The target was a protein-tyrosine-phosphatase from Pseudoxanthomonas, or possibly one domain of it. Its binding site combined loops with neighbouring helices, and the binder was a nanobody.

Target sequence: MKILIVCVGNICRSPMAEAVLRRRLPDGFAISSAGLAARIGDGVHPVAAEVLREQGYAADDHQARQFERAMIDDAELVLTMEQRHSRALMALAPTLRGRLHLLGRWDGQREIRDPCGRPKASFEEAFEQIERAAQLWCARIA

Starting nanobody: DVQLVESGGGLVQPGGSLRLSCAASESFFSKYLHAWYRQGPGEQRELVAVIFASGSIYYADSVKGRFTISRDNAKNMVYLLMSNLRPEDTAVYYCNRLLEEPWGQGTQVTVSS

Predicted complex (target, then binder):
């Protein structure tokens, strides 16, 4: 199953979610990420990388990339951080109906706020929300 | 540190044409997608058109066949050529990168006889 994770910058939330899902899902899953307005070519944000490392995750190979329409056609599941991201993608590609969901869908439709430019505690909160959301997804699709 | 300035709006008769411009002051302009949105009186902001870095284009059904999005990477400019304008196209038009905040002031388009 091909899963595309989308946030804005592709340096904080979506790389953390990519790392967590890649660890928790079996080898038959292909996990990738992109940004709606990506910091193209940047690695994981230093604070996000620090939080990932503290939790035993690797983040070494990430390069932020700009979302392209073709990525939608390739993905079987598309996961977003906020409802406004989902609405923008649905407007752009109505063929996403039934395969576009919040990452936090099973956690009461929880939105995961952008920690970029905020203190480390905001990154830790985002990571905890991502970890819980990923556990709930894995219980349903693994 | 992205500045997007919309211009080219005005009053036009039904069936008329306008070209909107969006000046961008960003690095990597050619590598981003760019979008036009509009907000009519009492309405929510809606997506009108997108041009992707690849050159792929999206149009909302309400404007397909009448509007053309384009860009000039050398000038960091995005354009929206609006043809065969209708009263329901009356709105403030905004350029942005999909859901990027903050929004500019926009440019008013009024279609009225």
């Amino acid at each position: 199953m091909k899963i595309l994770i989308v946030c804005v910058g592709n340096i904080c939330r979506s790389p953390m979610a990519e790392a967590v899902l890649r660890r928790r899902l079996p080898d038959g899953f292909a996990i990738s990420s992109a940004g709606l307005a990506a910091r193209i070519g940047d690695g994981v944000h230093p604070v996000a990388a620090e939080v990932l490392r503290e939790q035993g995750y690797a983040a070494d190979d990430h390069q932020a990339r700009q979302f392209e329409r073709a990525m939608i056609d390739d993905a079987e599941l598309v996961l977003t951080m906020e409802q406004r991201h989902s609405r923008a993608l649905m407007a752009l590609a109505p063929t996403l109906r039934g395969r576009l969901h919040l990452l936090g869908r099973w956690d009461g439709q929880r939105e995961i706020r952008d920690p970029c430019g905020r203190p480390k505690a905001s990154f830790e909160e985002a990571f905890e929300q991502i970890e819980r959301a990923a556990q709930l997804w894995c219980a349903r699709i693994a | 540190d992205v500045q997007l300035v919309e211009s080219g709006g005005g009053l036009v008769q039904p069936g008329g044409s306008l070209r909107l411009s969006c000046a961008a002051s960003e690095s990597f302009f050619s590598k981003y997608l760019h979008a036009w949105y509009r907000q009519g009186p009492g309405e929510q902001r809606e997506l009108v058109a997108v041009i992707f870095a690849s050159g792929s284009i999206y149009y909302a059904d309400s404007v397909k066949g009448r509007f053309t999005i384009s860009r000039d990477n050398a000038k960091n400019m995005v354009y929206l050529l609006m043809s065969n304008l209708r009263p329901e196209d009356t709105a403030v038009y905004y350029c942005n990168r999909l859901l990027e905040e903050p929004w500019g002031q926009g440019t008013q388009v009024t279609v009225s006889s």

All structures and binding outcomes here were computed, not measured. Numbering runs sequentially along each chain, without an antibody scheme.

Of the nanobody's three binding loops, CDR1 initially lay against target Ala38 and Ile40, CDR2 against target residues 67–69, Ala91 and Leu92, and CDR3 against target Ala37, Arg84, His85 and Ala88. Each trial mutated the incumbent, the best nanobody so far.

## Trial 1: Tyr32 and Tyr58

The mutations p.Tyr32Leu and p.Tyr58Met replaced two tyrosines that hydrogen-bonded to the target backbone, at Ala38 and Ala91 respectively, and leaned on target Ile40 and Leu92. The pair was predicted to impair binding severely and was discarded. No reliable pose emerged, and either lost ring could have been responsible.

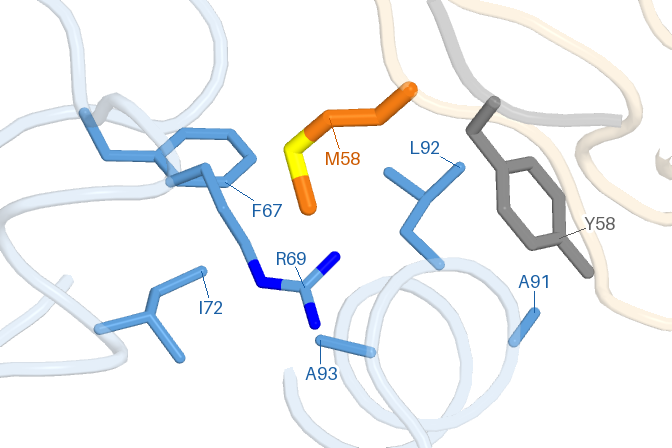
The p.Tyr58Met site, with the old side chain gray, the new one orange, and target residues including Ala91 and Leu92 blue. In every panel, a dashed line is a polar contact in that particular model; some don't hold up in repeat predictions, and the text doesn't count them.

## Trial 2: Tyr32

On its own, p.Tyr32Arg put a positive charge where the ring had met target Ala38 and Ile40. The modelled interface deteriorated sharply. The variant could not be placed confidently, but a charge plausibly suited this nonpolar patch poorly.

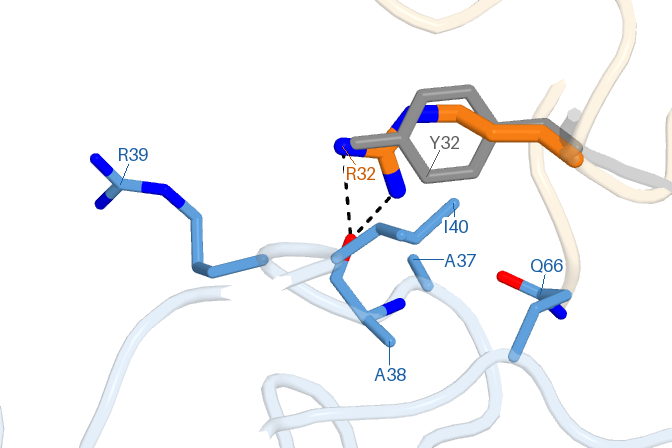
Binder p.Tyr32Arg beside target Ala38, Arg39 and Ile40.

## Trial 3: Ser54

Binder Ser54 hydrogen-bonded to target Glu68 through both backbone and side chain, and p.Ser54Val removed its hydroxyl. This variant was expected to be a weaker binder, so the starting design stayed. The pose was uncertain, though valine's inability to donate a side-chain hydrogen bond offered a likely explanation.

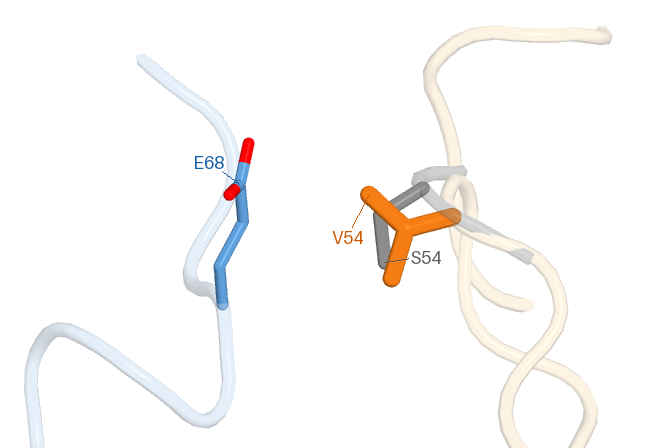
Binder p.Ser54Val next to target Glu68.

## Trial 4: Leu98

With p.Leu98Gly, CDR3 shed a side chain that had rested on target Ala88. The modelled interface improved greatly, and this became the incumbent.

Gly98 only grazed target Leu36 and Ala37, but binder Glu100 gained a salt bridge to target Arg84, a hydrogen bond to His85 and contact with Val8. Binder Val50 and Leu99 let go of target Leu92 and His85, respectively. Glycine's small size and backbone freedom may have let the loop settle differently: a mutation can act through its neighbours.

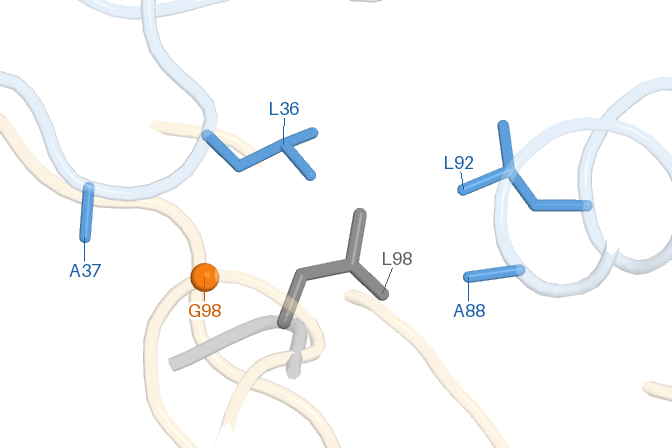
Binder p.Leu98Gly among target Leu36, Ala37, Ala88 and Leu92.

## Trial 5: Ser54 and Gly98

Here p.Ser54Ala removed the hydroxyl bonded to target Glu68, while p.Gly98Tyr added a ring near target Leu36 and Ala37. A much weaker binder was expected. Without a dependable pose, the missing bond and crowding in CDR3 both remained possible causes.

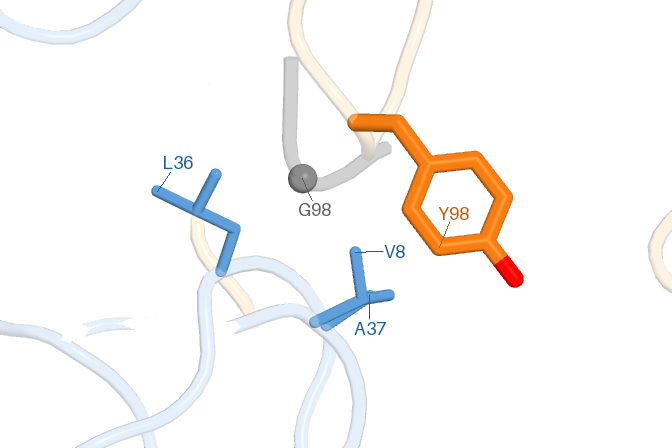
Binder p.Gly98Tyr near target Val8, Leu36 and Ala37.

## Trial 6: Ser54, Ser56 and Gly98

This trial combined p.Ser54Lys, p.Ser56Thr and p.Gly98Ala. Ser54 had bonded to target Glu68, Ser56 had brushed target Arg69, and Gly98 had skimmed target Leu36 and Ala37. Binding was predicted to be strongly impaired.

Lys54 lay against Glu68 without hydrogen bonds, Thr56 leaned on Arg69, and Ala98 stayed in light contact. Binder Ile57 lost its backbone bond to target Arg69, and binder Glu100 left target Val8. An opposite charge apparently did not reproduce serine's geometry, though no mutation was isolated.

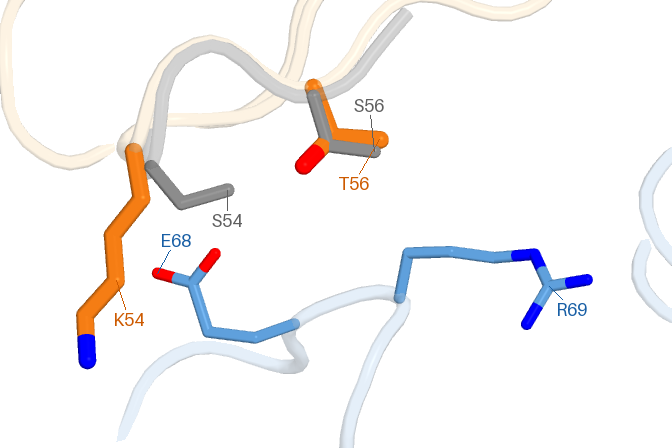
Binder p.Ser54Lys and p.Ser56Thr with target Glu68 and Arg69.

## Trial 7: Phe52, Tyr58 and Glu100

The mutations were p.Phe52Lys, p.Tyr58Thr and p.Glu100Asn. On the target, Phe52 had covered residues 67–69 and Leu92, Tyr58 had held Ala91 and Leu92, and Glu100 had paired with Arg84. The modelled interface deteriorated drastically, leaving no trustworthy pose. Losing two rings and a salt bridge probably removed too much at once.

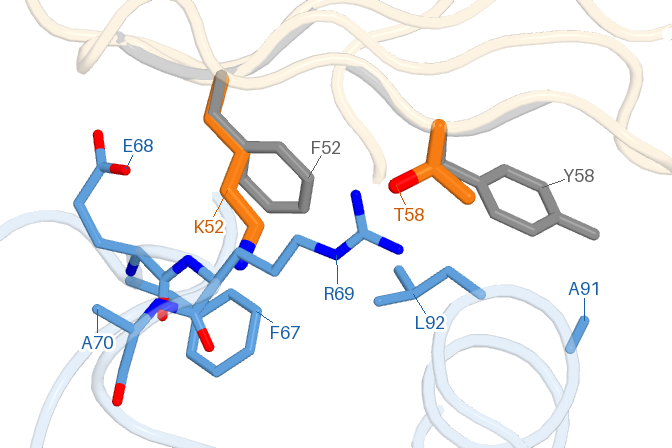
Binder p.Phe52Lys and p.Tyr58Thr, laid onto the incumbent's pose, near target Phe67, Arg69 and Leu92.

## Trial 8: Glu101

The mutation p.Glu101Asp shortened an acidic side chain that scarcely reached target Arg84. It was predicted to impair binding greatly. Asp101 kept that faint contact, while binder Ile57 lost its bond to target Arg69. These differences did not readily explain so large an effect.

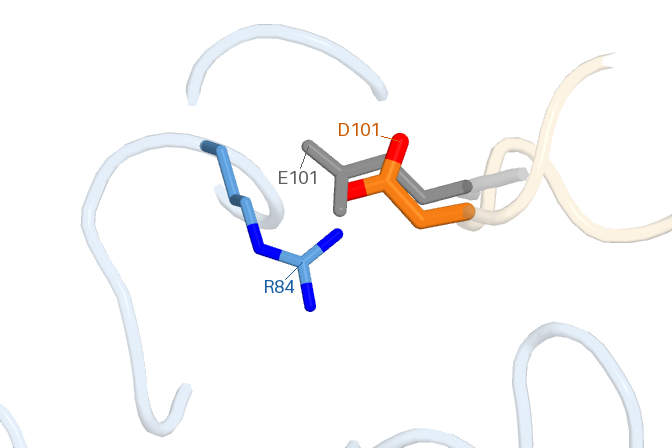
Binder p.Glu101Asp beside target Arg84.

## Trial 9: Ser56, Ile57 and Gly98

Both p.Ser56Gln and p.Ile57Met altered residues touching target Arg69, while p.Gly98Tyr enlarged the one facing target Leu36 and Ala37. The result was expected to be a far weaker binder.

Gln56 made only glancing contacts and Met57 no steady ones, although Tyr98 pressed against target Val8 and Ala37, and binder Val50 and Glu100 gained packing. Extra contact need not help, and the ring may have strained CDR3.

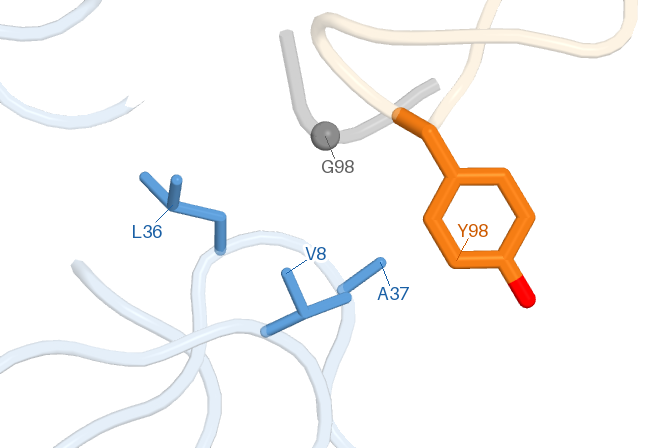
Binder p.Gly98Tyr facing target Val8, Leu36 and Ala37.

## Trial 10: Leu33

In p.Leu33Ile, an isomer replaced a leucine lightly touching target Leu36, Gln66 and Phe67. The modelled interface deteriorated badly. Ile33 packed against Phe67, but binder Ile57 lost its bond to target Arg69 and binder Leu99 left target Ala88. Branching closer to the backbone perhaps shifted the neighbouring loops.

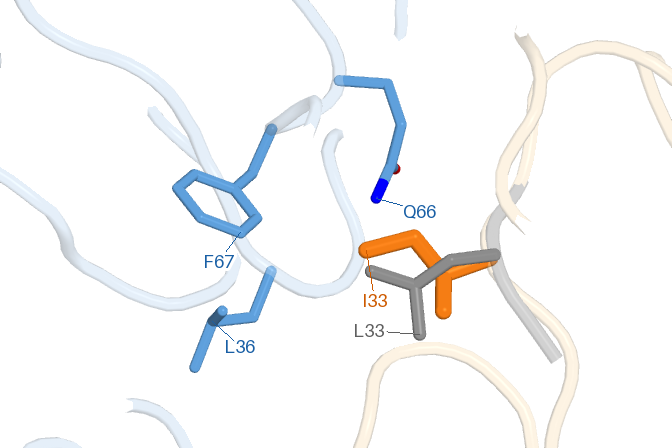
Binder p.Leu33Ile among target Leu36, Gln66 and Phe67.

## Trial 11: Glu100

The mutation p.Glu100Leu removed the carboxylate that engaged target Arg84 and His85. Predicted binding was essentially unchanged, and the incumbent stayed.

Leu100 nestled against target Leu36 and Arg84, binder Phe28 reached target Ile40, and binder Ile57 lost its backbone bond. Arginine has a hydrocarbon stem as well as a charged tip, so nonpolar packing may have offset the lost salt bridge.

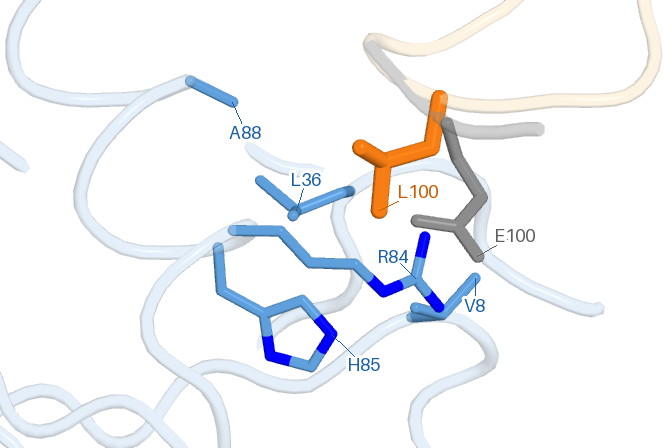
Binder p.Glu100Leu near target Leu36, Arg84 and His85.

## Trial 12: Tyr32

With p.Tyr32Asp, a short acid replaced the ring that by now touched target Ala37, Ile40 and Gln66 and bonded to Ala38. This was predicted to impair binding severely. No pose was convincing, but as with arginine, burying a charge here was probably costly.

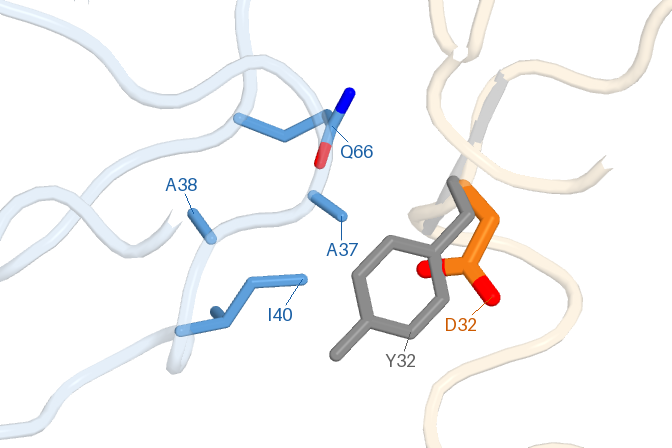
Binder p.Tyr32Asp, laid onto the incumbent's pose, beside target Ala37, Ala38, Ile40 and Gln66.

## Trial 13: Lys31, Leu33 and Ser54

Together, p.Lys31Thr, p.Leu33Ile and p.Ser54Tyr changed residues facing target Ile40, Phe67 and Glu68, respectively. A much weaker binder was expected, and its placement was unresolved. Earlier single mutations made Ile33 and the loss of Ser54 the likely suspects.

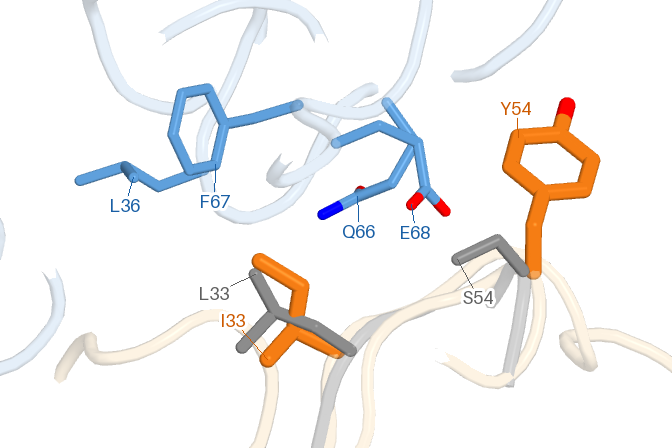
Binder p.Ser54Tyr and p.Leu33Ile, laid onto the incumbent's pose, near target Leu36, Phe67 and Glu68.

## Trial 14: Phe28, His34 and Tyr58

The mutations p.Phe28Asn and p.His34Met affected residues without steady target contacts, while p.Tyr58His changed the ring at target Ala91 and Leu92. The set was predicted to improve binding, and all three were carried forward.

His58 hydrogen-bonded to the backbones of both target residues while still resting on Leu92. Binder Leu33 gained packing against target Phe67, although binder Ile57 lost its backbone bond. A compact polar ring plausibly suited this spot, but Asn28 and Met34, still without steady contacts, could have helped indirectly.

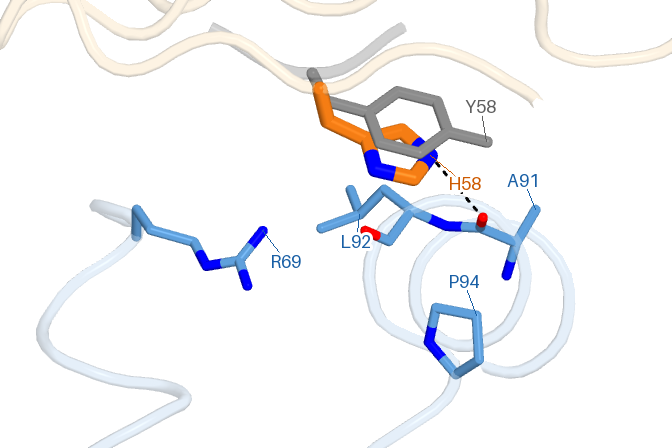
Binder p.Tyr58His beside target Ala91, Leu92 and Pro94.

## Trial 15: Leu99, Glu100 and Glu101

In CDR3, p.Leu99Pro, p.Glu100Arg and p.Glu101Thr rewrote a stretch touching target Val8, Arg84, His85 and Ala88. The modelled interface deteriorated steeply, with no credible pose. Proline may have constrained the loop, and the new arginine may have repelled target Arg84.

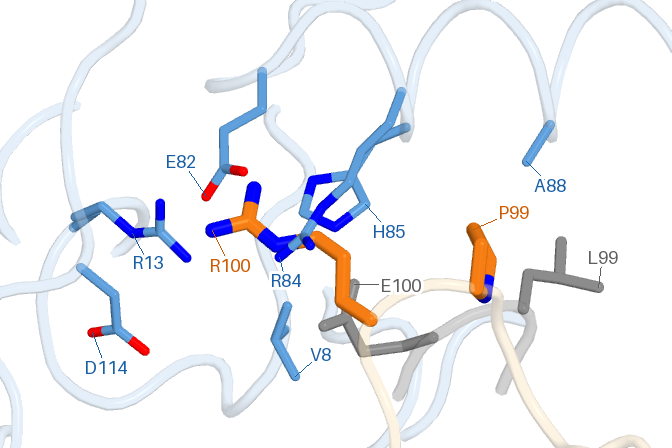
Binder p.Glu100Arg and p.Leu99Pro, laid onto the incumbent's pose, near target Arg84, His85 and Ala88.

## Trial 16: Tyr32 and Glu100

Here p.Tyr32Met removed the ring at target Ala38 and Ile40, and p.Glu100Leu removed the charge paired with target Arg84. The variant was expected to be a stronger binder and became the incumbent.

Met32 merely brushed Ile40, and Leu100 again met target Leu36 and Arg84. Binder Arg97 now touched target Ala37 and bonded to the Ala38 backbone, while binder Leu33 reached target Gln66. A flexible, uncharged methionine may have let Arg97 take over tyrosine's role. Leu100 alone had been neutral, but in a different background, so neither mutation could claim sole credit.

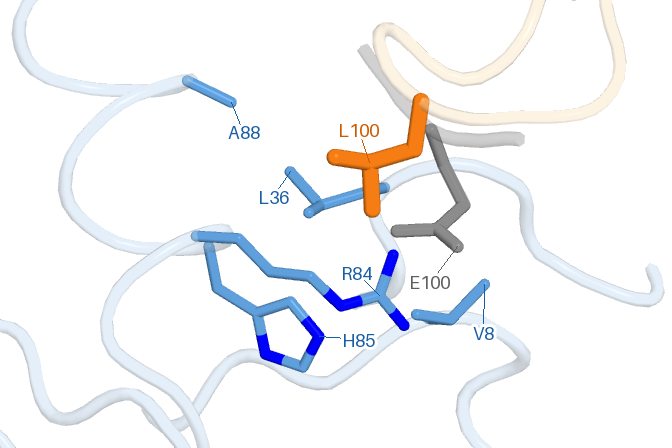
Binder p.Glu100Leu among target Val8, Leu36, Arg84 and His85.

## Trial 17: Asn28 and Ser54

The mutation p.Asn28Glu changed a residue now grazing target Ile40, and p.Ser54Leu replaced the partner of target Glu68. Together they were predicted to impair binding greatly and were dropped.

Glu28 found no lasting contact. Leu54 touched Glu68 without hydrogen bonds, and binder Ala53 lost its own bond to that residue. Dismantling this network was the likelier cause.

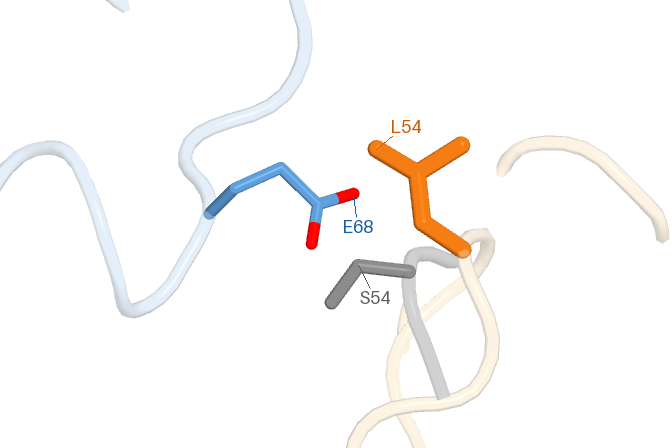
Binder p.Ser54Leu against target Glu68.

## What the predictions favored

The best design came from trial 16 and carried p.Phe28Asn, p.Tyr32Met, p.His34Met, p.Tyr58His, p.Leu98Gly and p.Glu100Leu. Its interface was confidently modelled, and it was expected to be a far stronger binder than the start.

Final nanobody: DVQLVESGGGLVQPGGSLRLSCAASESNFSKMLMAWYRQGPGEQRELVAVIFASGSIHYADSVKGRFTISRDNAKNMVYLLMSNLRPEDTAVYYCNRGLLEPWGQGTQVTVSS

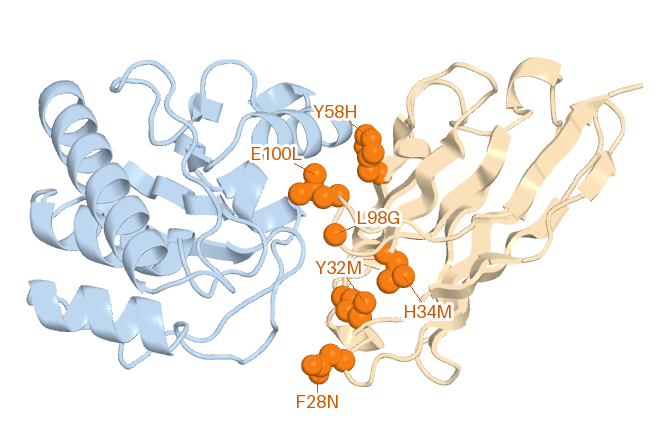
The final complex, with the target pale blue, the binder pale orange, and side chains differing from the start as orange spheres.

In CDR2, the predictions favored Ser54 and the Ala53 backbone bonding to target Glu68, an aromatic Phe52 over target residues 67–69, and a hydrogen-bonding ring such as His58 at target Ala91 and Leu92. In CDR3, they favored glycine at 98, with Arg97 reaching target Ala38 and Gln66, Leu99 on target Phe67, and either leucine or glutamate at 100 beside target Arg84. In CDR1, Lys31 covered target Ile40 and Leu33 met target Gln66 and Phe67.

They disfavored a charge at binder position 32, isoleucine at 33 and aspartate at 101. Every variant that replaced Ser54 or enlarged Gly98 was also predicted to bind more weakly, although most of those mutations came in combinations.